The target is a phage holin of the LLH family from Brevibacillus, possibly just one domain of it.

Target sequence: MVTFLKGKIKKEHALRAVQYAEQAFVHLKGSEKYNEAVKYFVASMTRNKIKVTDEEVKALIESTHREWKDELNKQIK

Starting nanobody, numbered sequentially along the chain: EVQLVESGGGLVQTGDSLRLSCAASGSISDIFFMAWFRQAPGKQRELVARVFDDGTTEYADFAKVRFTISRDTAKQTVYLQMSSLRPEDTAVYYCAVFSNGRLYWGQGTQVTVSS

This is the structural model for those sequences.
């Protein structure tokens, strides 16, 4: 239960991090937006006292960014 | 619908202080943070400070000592107290609210710091 809840919290905060970075830094290059999303997400994890590894952060941000782009492309139609 | 109304900008001298205010209106049930950004001519928009729903704050390095962000939750208002202003602080300052995955922006208020 606790692990499942922390996993859900991580995904929610990763989505917020991607949404924030994409909306706040529209004119930055993709790598710079990625770094901003990572900064936001790590700060969020620290505030919630949730431990994350560098590899976990990368996987979550990258998968979340992919899902976000797919959702955005659906709205273009 | 969310509307942000900024005030408090102006022309000041090096060393002066200014207090910016931004009131949010509309139905905002899940604010994750309220923030100030700034954009100087020809520069990219950058975060100055933000305050989260739990009251924690984050500051850009240039703002950590000289600026203070605060919020009045009852009024849905965020403030930026700026002290020891320098010419490099000259910019349009934007209020921002992050709620339900959406980032909302104010119209911006000009801050100009003369030598």
């Amino acid at each position: 239960m606790v692990t499942f809840l922390k996993g859900k919290i991580k995904k929610e905060h990763a989505l917020r991090a991607v949404q924030y970075a994409e909306q706040a830094f529209v004119h930055l290059k993709g790598s710079e937006k990625y770094n901003e999303a990572v900064k936001y997400f790590v700060a969020s994890m620290t505030r919630n006292k949730i431990k994350v590894t560098d590899e976990e952060v990368k996987a979550l941000i990258e998968s979340t960014h992919r899902e976000w782009k797919d959702e955005l492309n659906k709205q273009i139609k | 619908e969310v509307q942000l109304v900024e005030s408090g900008g102006g022309l000041v001298q090096t060393g002066d202080s200014l207090r910016l205010s931004c009131a949010a209106s509309g139905s905002i049930s899940d604010i994750f943070f309220m923030a100030w950004f700034r954009q100087a001519p020809g520069k990219q928009r950058e975060l100055v400070a933000r305050v989260f729903d739990d009251g924690t704050t984050e500051y850009a390095d240039f703002a950590k000592v000289r600026f203070t962000i605060s919020r009045d939750t009852a009024k849905q208002t965020v403030y930026l107290q700026m002290s020891s202003l320098r010419p490099e602080d000259t910019a349009v300052y934007y209020c921002a609210v992050f709620s339900n995955g959406r980032l909302y922006w104010g119209q911006g208020t000009q801050v100009t710091v003369s030598s």

All structures and binding effects here are computed predictions, not experimental findings.

Round 1 makes E58Y in the binder's CDR2, trading an acid for an aromatic ring. The starting design, which is the first baseline, has no reliable placement on the target, so Glu58 has no known partners. The binder bearing E58Y is predicted to perform about like the baseline. Its placement is also uncertain, and the mutation is not kept.

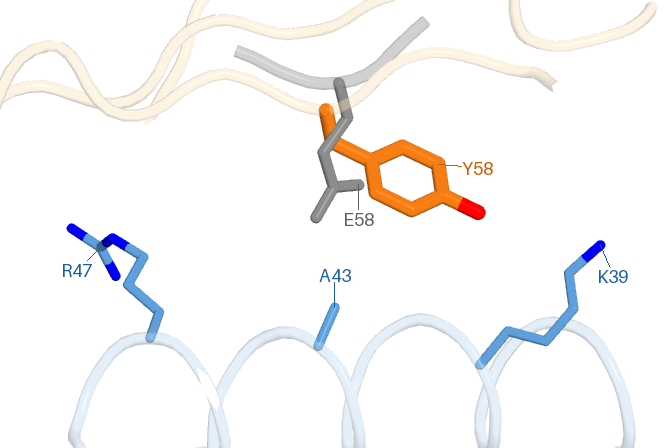
E58Y with target Lys39, Ala43 and Arg47, showing the old side chain in gray, the new one in orange and target residues in blue. Each close-up shows one of several predicted models, with close polar atoms joined by dashes; the text follows the consensus of the predictions, so the two can differ.

Round 2 makes L103W, enlarging a hydrophobic CDR3 residue whose contacts are likewise unknown. The L103W variant is predicted to engage the target less strongly than the baseline does. No dependable binding mode emerges, so contacts cannot explain the loss. Leu103 stays.

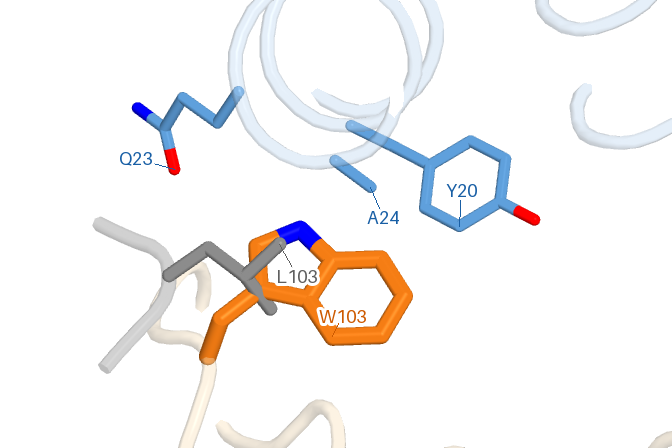
L103W with target Tyr20, Gln23 and Ala24.

Round 3 makes T56E in CDR2, replacing a short polar side chain, with no assignable partner, by a longer acidic one. Upon T56E, the complex is predicted to form less readily. The binder remains unplaced, leaving the cause open, and the mutation is dropped.

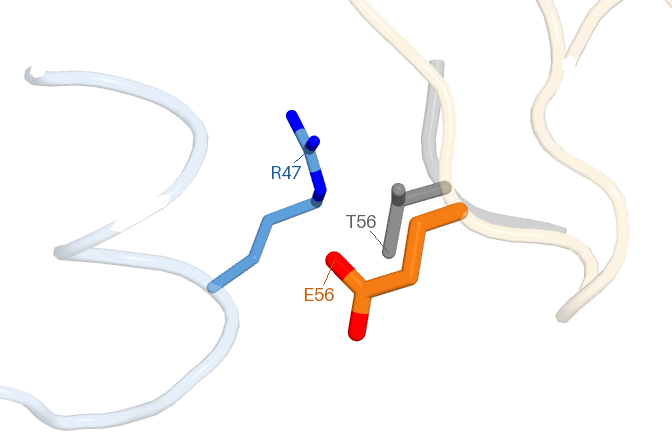
T56E with target Arg47.

Round 4 examines T56E and E58F in CDR2 together with F98L in CDR3, all at positions without established contacts. Predicted binding is diminished by the set. There is still no trustworthy complex to inspect. T56E is unfavorable alone and may contribute, but the effects of the other two cannot be separated. None is kept.

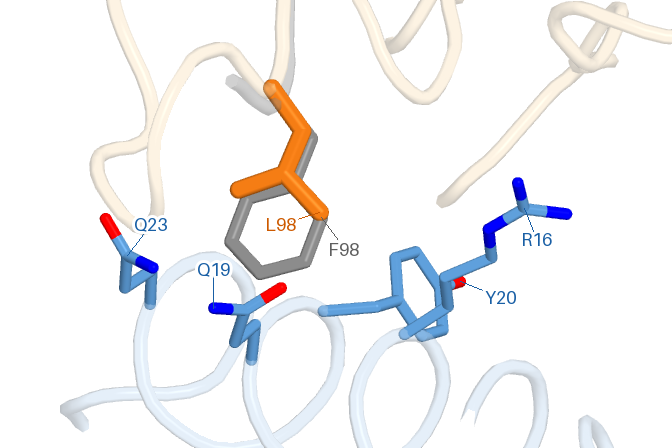
F98L with target Arg16, Gln19, Tyr20 and Gln23, the old binder overlaid on the new pose.

Round 5 combines F32Y, which adds a hydroxyl to a CDR1 ring, with N100D, which turns a CDR3 amide into an acid. Neither old residue has a known partner. The binder bearing both is predicted to outperform the baseline, and it now takes a defined position on the target. Tyr32 rests against target Arg16, while Asp100 makes no lasting contact. An aromatic ring is a good partner for arginine's flat, positive end, so Tyr32 is a plausible contributor, though this round does not isolate it. The double mutant becomes the baseline.

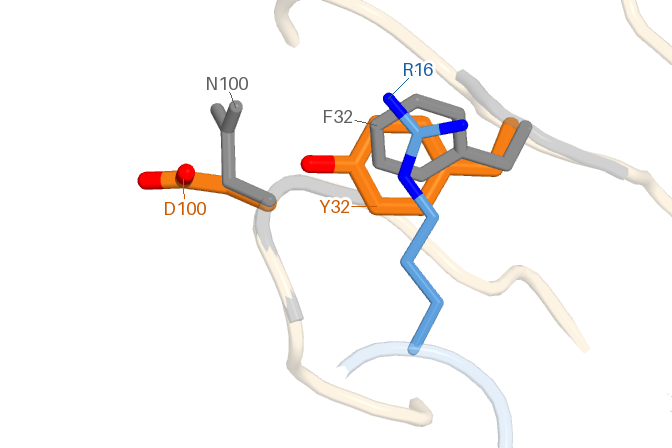
F32Y and N100D with target Arg16.

Round 6 pairs E58D with D100S. Binder Glu58 only grazes target Ala43, and Asp100 has no regular partner. This variant is predicted to engage the target far less strongly than the baseline does, and its placement becomes uncertain. Such sparse contacts do not explain so large a loss. Removing the charge at 100 or shortening the side chain at 58 may act indirectly, through electrostatics or loop shape. Both mutations are discarded.

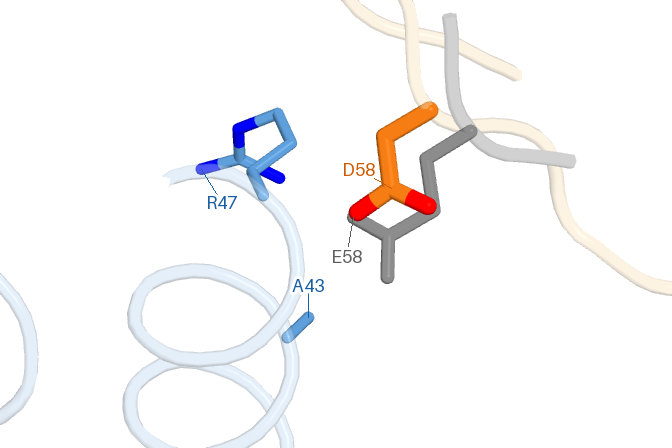
E58D with target Ala43 and Arg47.

Round 7 makes G101A in CDR3, where the backbone of Gly101 hydrogen-bonds to target Gln23. Upon G101A, the complex is predicted to form far less readily, and no clear binding mode remains. Glycine allows backbone angles and close approaches that other residues resist, so even a methyl group may keep the loop from presenting its backbone to Gln23. Gly101 stays.

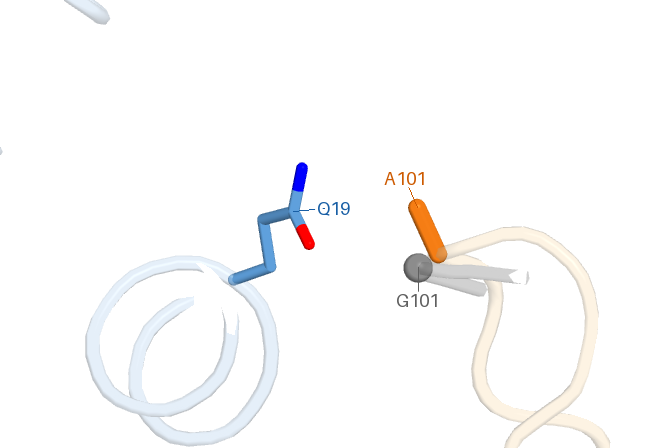
G101A with target Gln19.

Round 8 examines Y32F, T57I and D100N, which amounts to the starting sequence with an isoleucine at CDR2 position 57. Binder Tyr32 lies against target Arg16, whereas Thr57 and Asp100 touch nothing consistently. Predicted binding is diminished, and the defined placement disappears. Undoing round 5 is probably enough to account for this, so little can be said about Ile57. The baseline stands.

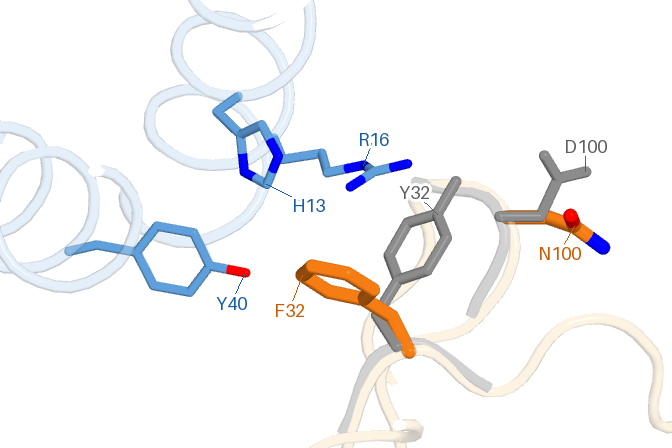
Y32F and D100N with target His13, Arg16 and Tyr40.

Round 9 combines T56D, R102G and L103I. Binder Thr56 brushes target Arg47, and Arg102 brushes target Gln23. Leu103 sits against target Gln23 and Ala24, with a backbone hydrogen bond to Gln23. The binder bearing all three is predicted to underperform the baseline by a wide margin. It cannot be placed reliably. A glycine next to Gly101 might make CDR3 too floppy, but no single mutation can be blamed, and the set is dropped.

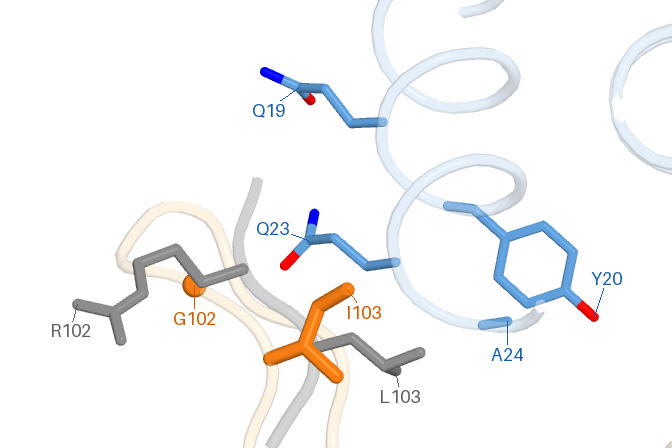
L103I and R102G with target Gln19, Tyr20, Gln23 and Ala24, the variant overlaid on the earlier design's pose.

Round 10 makes Y32F alone, removing the hydroxyl from the ring that meets target Arg16. The Y32F variant is predicted to engage the target far less strongly than the baseline does. The binder loses its defined position even with Asp100 present, which singles out the hydroxyl as important. No hydrogen bond from it is evident, so it may instead help by making the ring more polar or a better partner for arginine. Tyr32 stays.

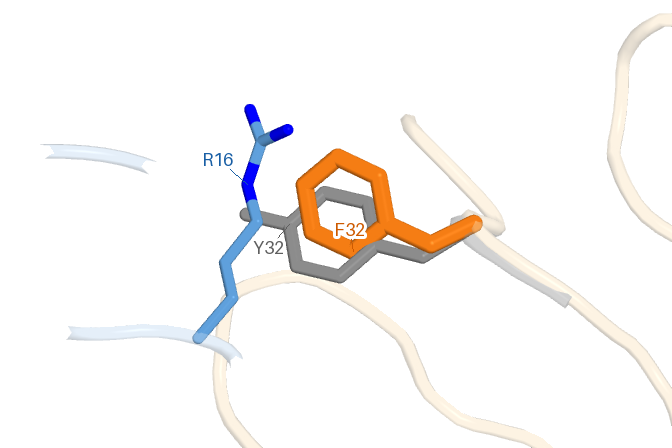
Y32F with target Arg16.

Round 11 introduces Y32W, T56E and R102H, one in each CDR. Tyr32 leans on target Arg16, while Thr56 and Arg102 lightly touch target Arg47 and Gln23, respectively. Upon these mutations, the complex is predicted to form less readily, and its geometry is unresolved. Tryptophan may be a poor fit in place of tyrosine, but T56E was unfavorable before and R102H is untested alone. None is carried forward.

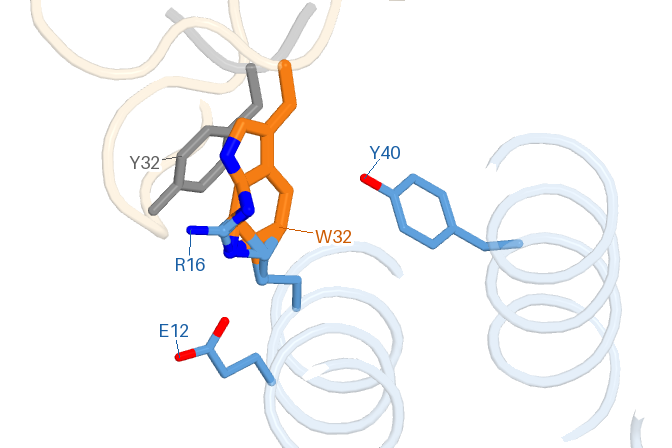
Y32W with target Glu12, Arg16 and Tyr40.

Round 12 examines F98Y in CDR3, where Phe98 lies along Arg16, Gln19 and Tyr20 of a target helix. Predicted binding is essentially unaffected. Tyr98 hydrogen-bonds to the target backbone at Arg16 and Tyr20, and its ring meets target Tyr20 and Tyr40. The new bonds may only repay the cost of taking a hydroxyl out of water and rearranging the packing. The baseline keeps Phe98.

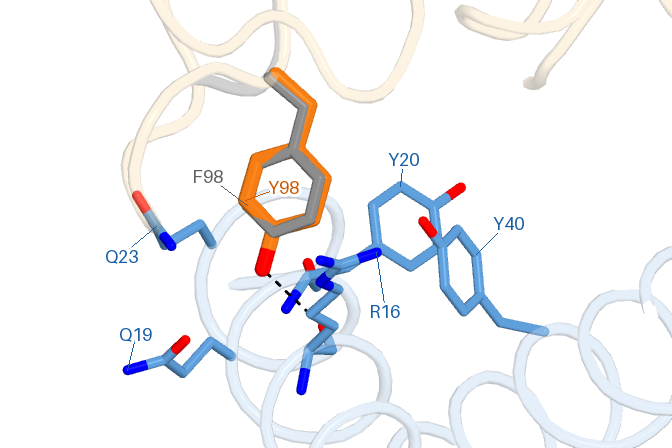
F98Y with target Arg16, Gln19, Tyr20, Gln23 and Tyr40.

Round 13 makes Y32P, replacing the aromatic partner of target Arg16 with a compact residue that constrains the backbone. The binder bearing Y32P is predicted to underperform the baseline. It still has a defined position, but Pro32 only skims target Tyr40, and binder Arg50 shifts its packing from target Tyr40 to Tyr20. The lost contact with Arg16 is a likely cost. Tyrosine remains the best residue tried at 32 and is retained.

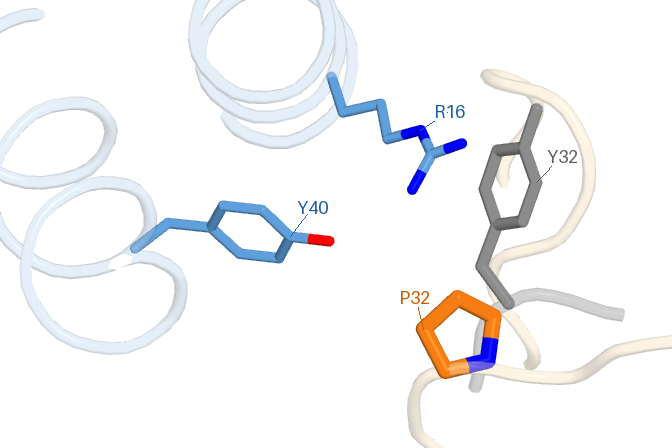
Y32P with target Arg16 and Tyr40.

Round 14 makes F98S, putting a small polar side chain in place of the ring that covers target Arg16, Gln19 and Tyr20. The F98S variant is predicted to engage the target far less strongly than the baseline does. No reliable placement survives. This baseline seems to depend on the packing that phenylalanine or tyrosine supplies here, and serine probably offers nothing in exchange. The mutation is dropped.

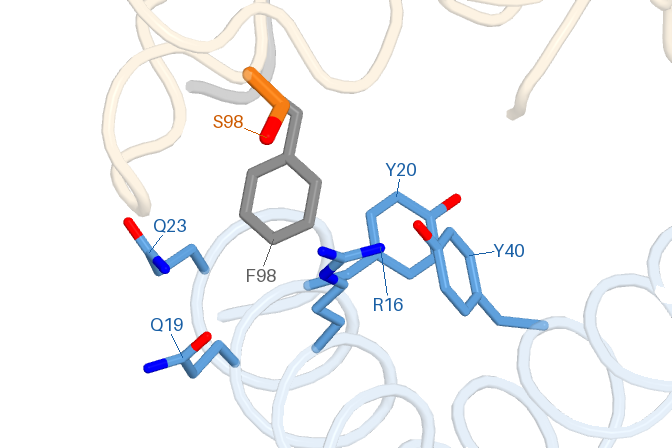
F98S with target Arg16, Gln19, Tyr20, Gln23 and Tyr40, the variant overlaid on the earlier design's pose.

Round 15 makes T56G, removing the CDR2 side chain that just reaches target Arg47. Upon T56G, the complex is predicted to form more readily. Gly56 has no persistent contact itself, but nearby binder Asp54 gains a salt bridge to Arg47, while framework Trp105 loses its contact with target Ala24. Glycine may give the loop the room or flexibility to bring Asp54 to the arginine. Glutamate at 56 would offer neither, which could be why its charge did not help earlier. T56G joins the baseline.

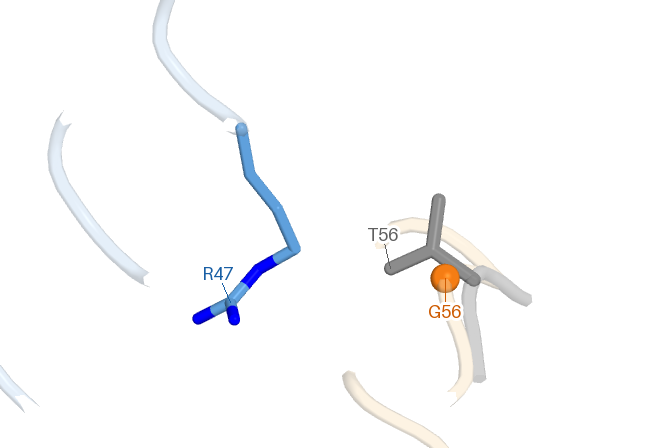
T56G with target Arg47.

Round 16 examines F52D in CDR2 with F98D and L103I in CDR3. Phe52 rests on target Tyr40 and Arg47, and Phe98 on target Arg16, Gln19 and Tyr20. Leu103 contacts target Gln23 and Ala24. Predicted binding is enhanced by the combination, and all three mutations enter the baseline.

Asp52 lies against target Arg47 and forms a salt bridge with it. Ile103 preserves the leucine's packing and its backbone hydrogen bond to Gln23, and also reaches target Tyr20. Asp98 has no stable partner. In the binder's framework, Phe37 moves from target Tyr20 to Phe25, and Arg45 gains a backbone hydrogen bond to target His27. Binder Arg50 now sits near target Arg47, a potential repulsion that the CDR2 aspartates may soften. Given the cost of F98S, the rearranged interface seems to make up for the missing ring at 98, although no single mutation can be credited.

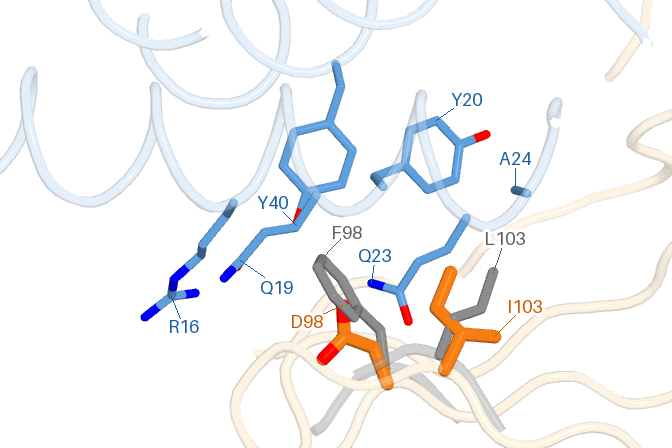
L103I and F98D with target Arg16, Gln19, Tyr20, Gln23, Ala24 and Tyr40.

Round 17 makes E58Y again, now in a baseline where Glu58 has no consistent contact with the target. The binder bearing E58Y is predicted to underperform the baseline. Tyr58 makes only glancing contact with target Lys39, and binder Ile103 loses its packing against target Ala24. The ring appears to gain too little to offset that shift, or the removal of an acid near a positive patch. A mutation that looked neutral in an unplaced binder can thus carry a cost once an interface exists. Glu58 stays.

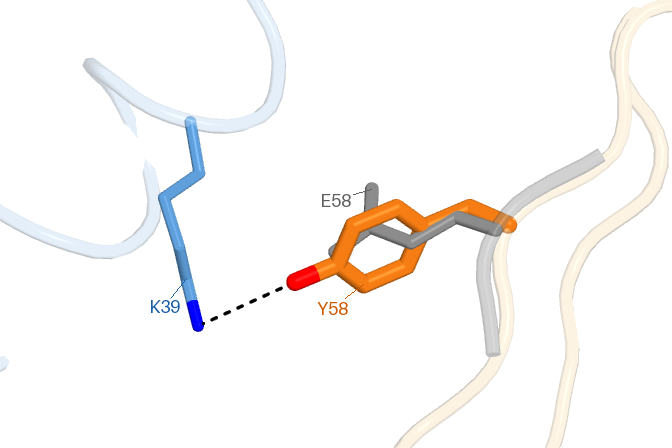
E58Y with target Lys39.

Round 18 pairs D54S with I103L. Asp54 lies against target Arg47 in a salt bridge. Ile103 touches target Tyr20, Gln23 and Ala24 and hydrogen-bonds through its backbone to Gln23. This variant is predicted to engage the target far less strongly than the baseline does.

Ser54 makes no lasting contact, and Leu103 keeps only the packing against Gln23. Binder Arg45 loses its bond to target His27, Phe37 returns to target Tyr20, and Arg50 is no longer close to target Arg47. The lost salt bridge and the poorer fit at 103 could both contribute, and their shares cannot be separated. Neither mutation is kept.

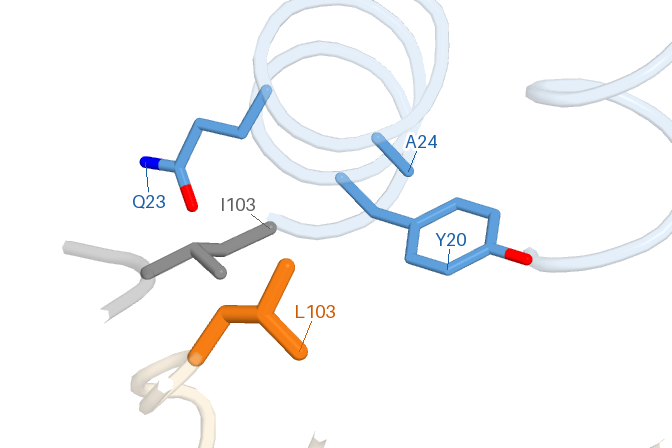
I103L with target Tyr20, Gln23 and Ala24.

The best design overall is the one from round 16, carrying F32Y, F52D, T56G, F98D, N100D and L103I. It is predicted to bind far better than the starting nanobody, and its interface is modelled with confidence.

Final sequence: EVQLVESGGGLVQTGDSLRLSCAASGSISDIYFMAWFRQAPGKQRELVARVDDDGGTEYADFAKVRFTISRDTAKQTVYLQMSSLRPEDTAVYYCAVDSDGRIYWGQGTQVTVSS

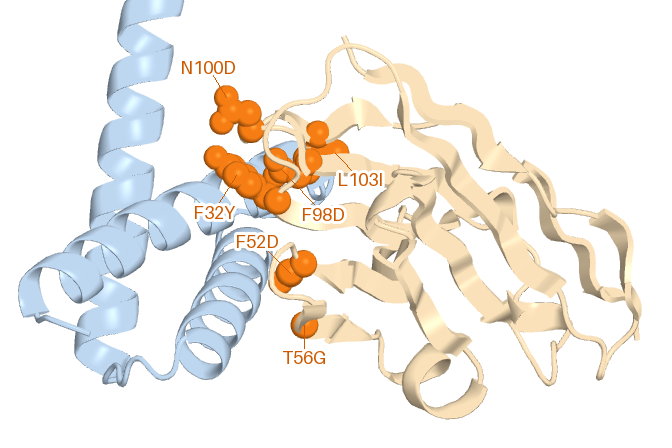
The whole final complex, with the target in pale blue, the binder in pale orange and the side chains that differ from the start as orange spheres.

The predictions favor a binder that meets this target's arginines with short acids and covers its helical surface with aromatic and aliphatic side chains. In CDR2, Asp52 and Asp54 pair with target Arg47, and Asp53 with target Arg16, while glycine at 56 appears to help position the loop. In CDR1, tyrosine is preferred at 32, against Arg16. Binder Phe33 and Arg50 cover target Tyr20 and Tyr40, with Arg50 also hydrogen-bonding to Tyr20.

In CDR3, the predictions favor glycine at 101 and a branched hydrophobic residue at 103, isoleucine in the best design. Both backbones hydrogen-bond to target Gln23. The framework extends the interface: Phe37 and Trp105 both touch target Ala24 in the final complex, and Phe37, Gln44 and Arg45 reach the target loop at Phe25 and His27.

The predictions argue against replacing binder Tyr32, adding a side chain at 101, or placing glutamate at 56, tyrosine at 58 or tryptophan at 103. Variants that remove the acid at 54 or 100 also fare poorly, though always alongside other mutations. Position 98 depends on context: losing its ring to serine alone is very costly, while aspartate is accommodated when it arrives with Asp52 and Ile103.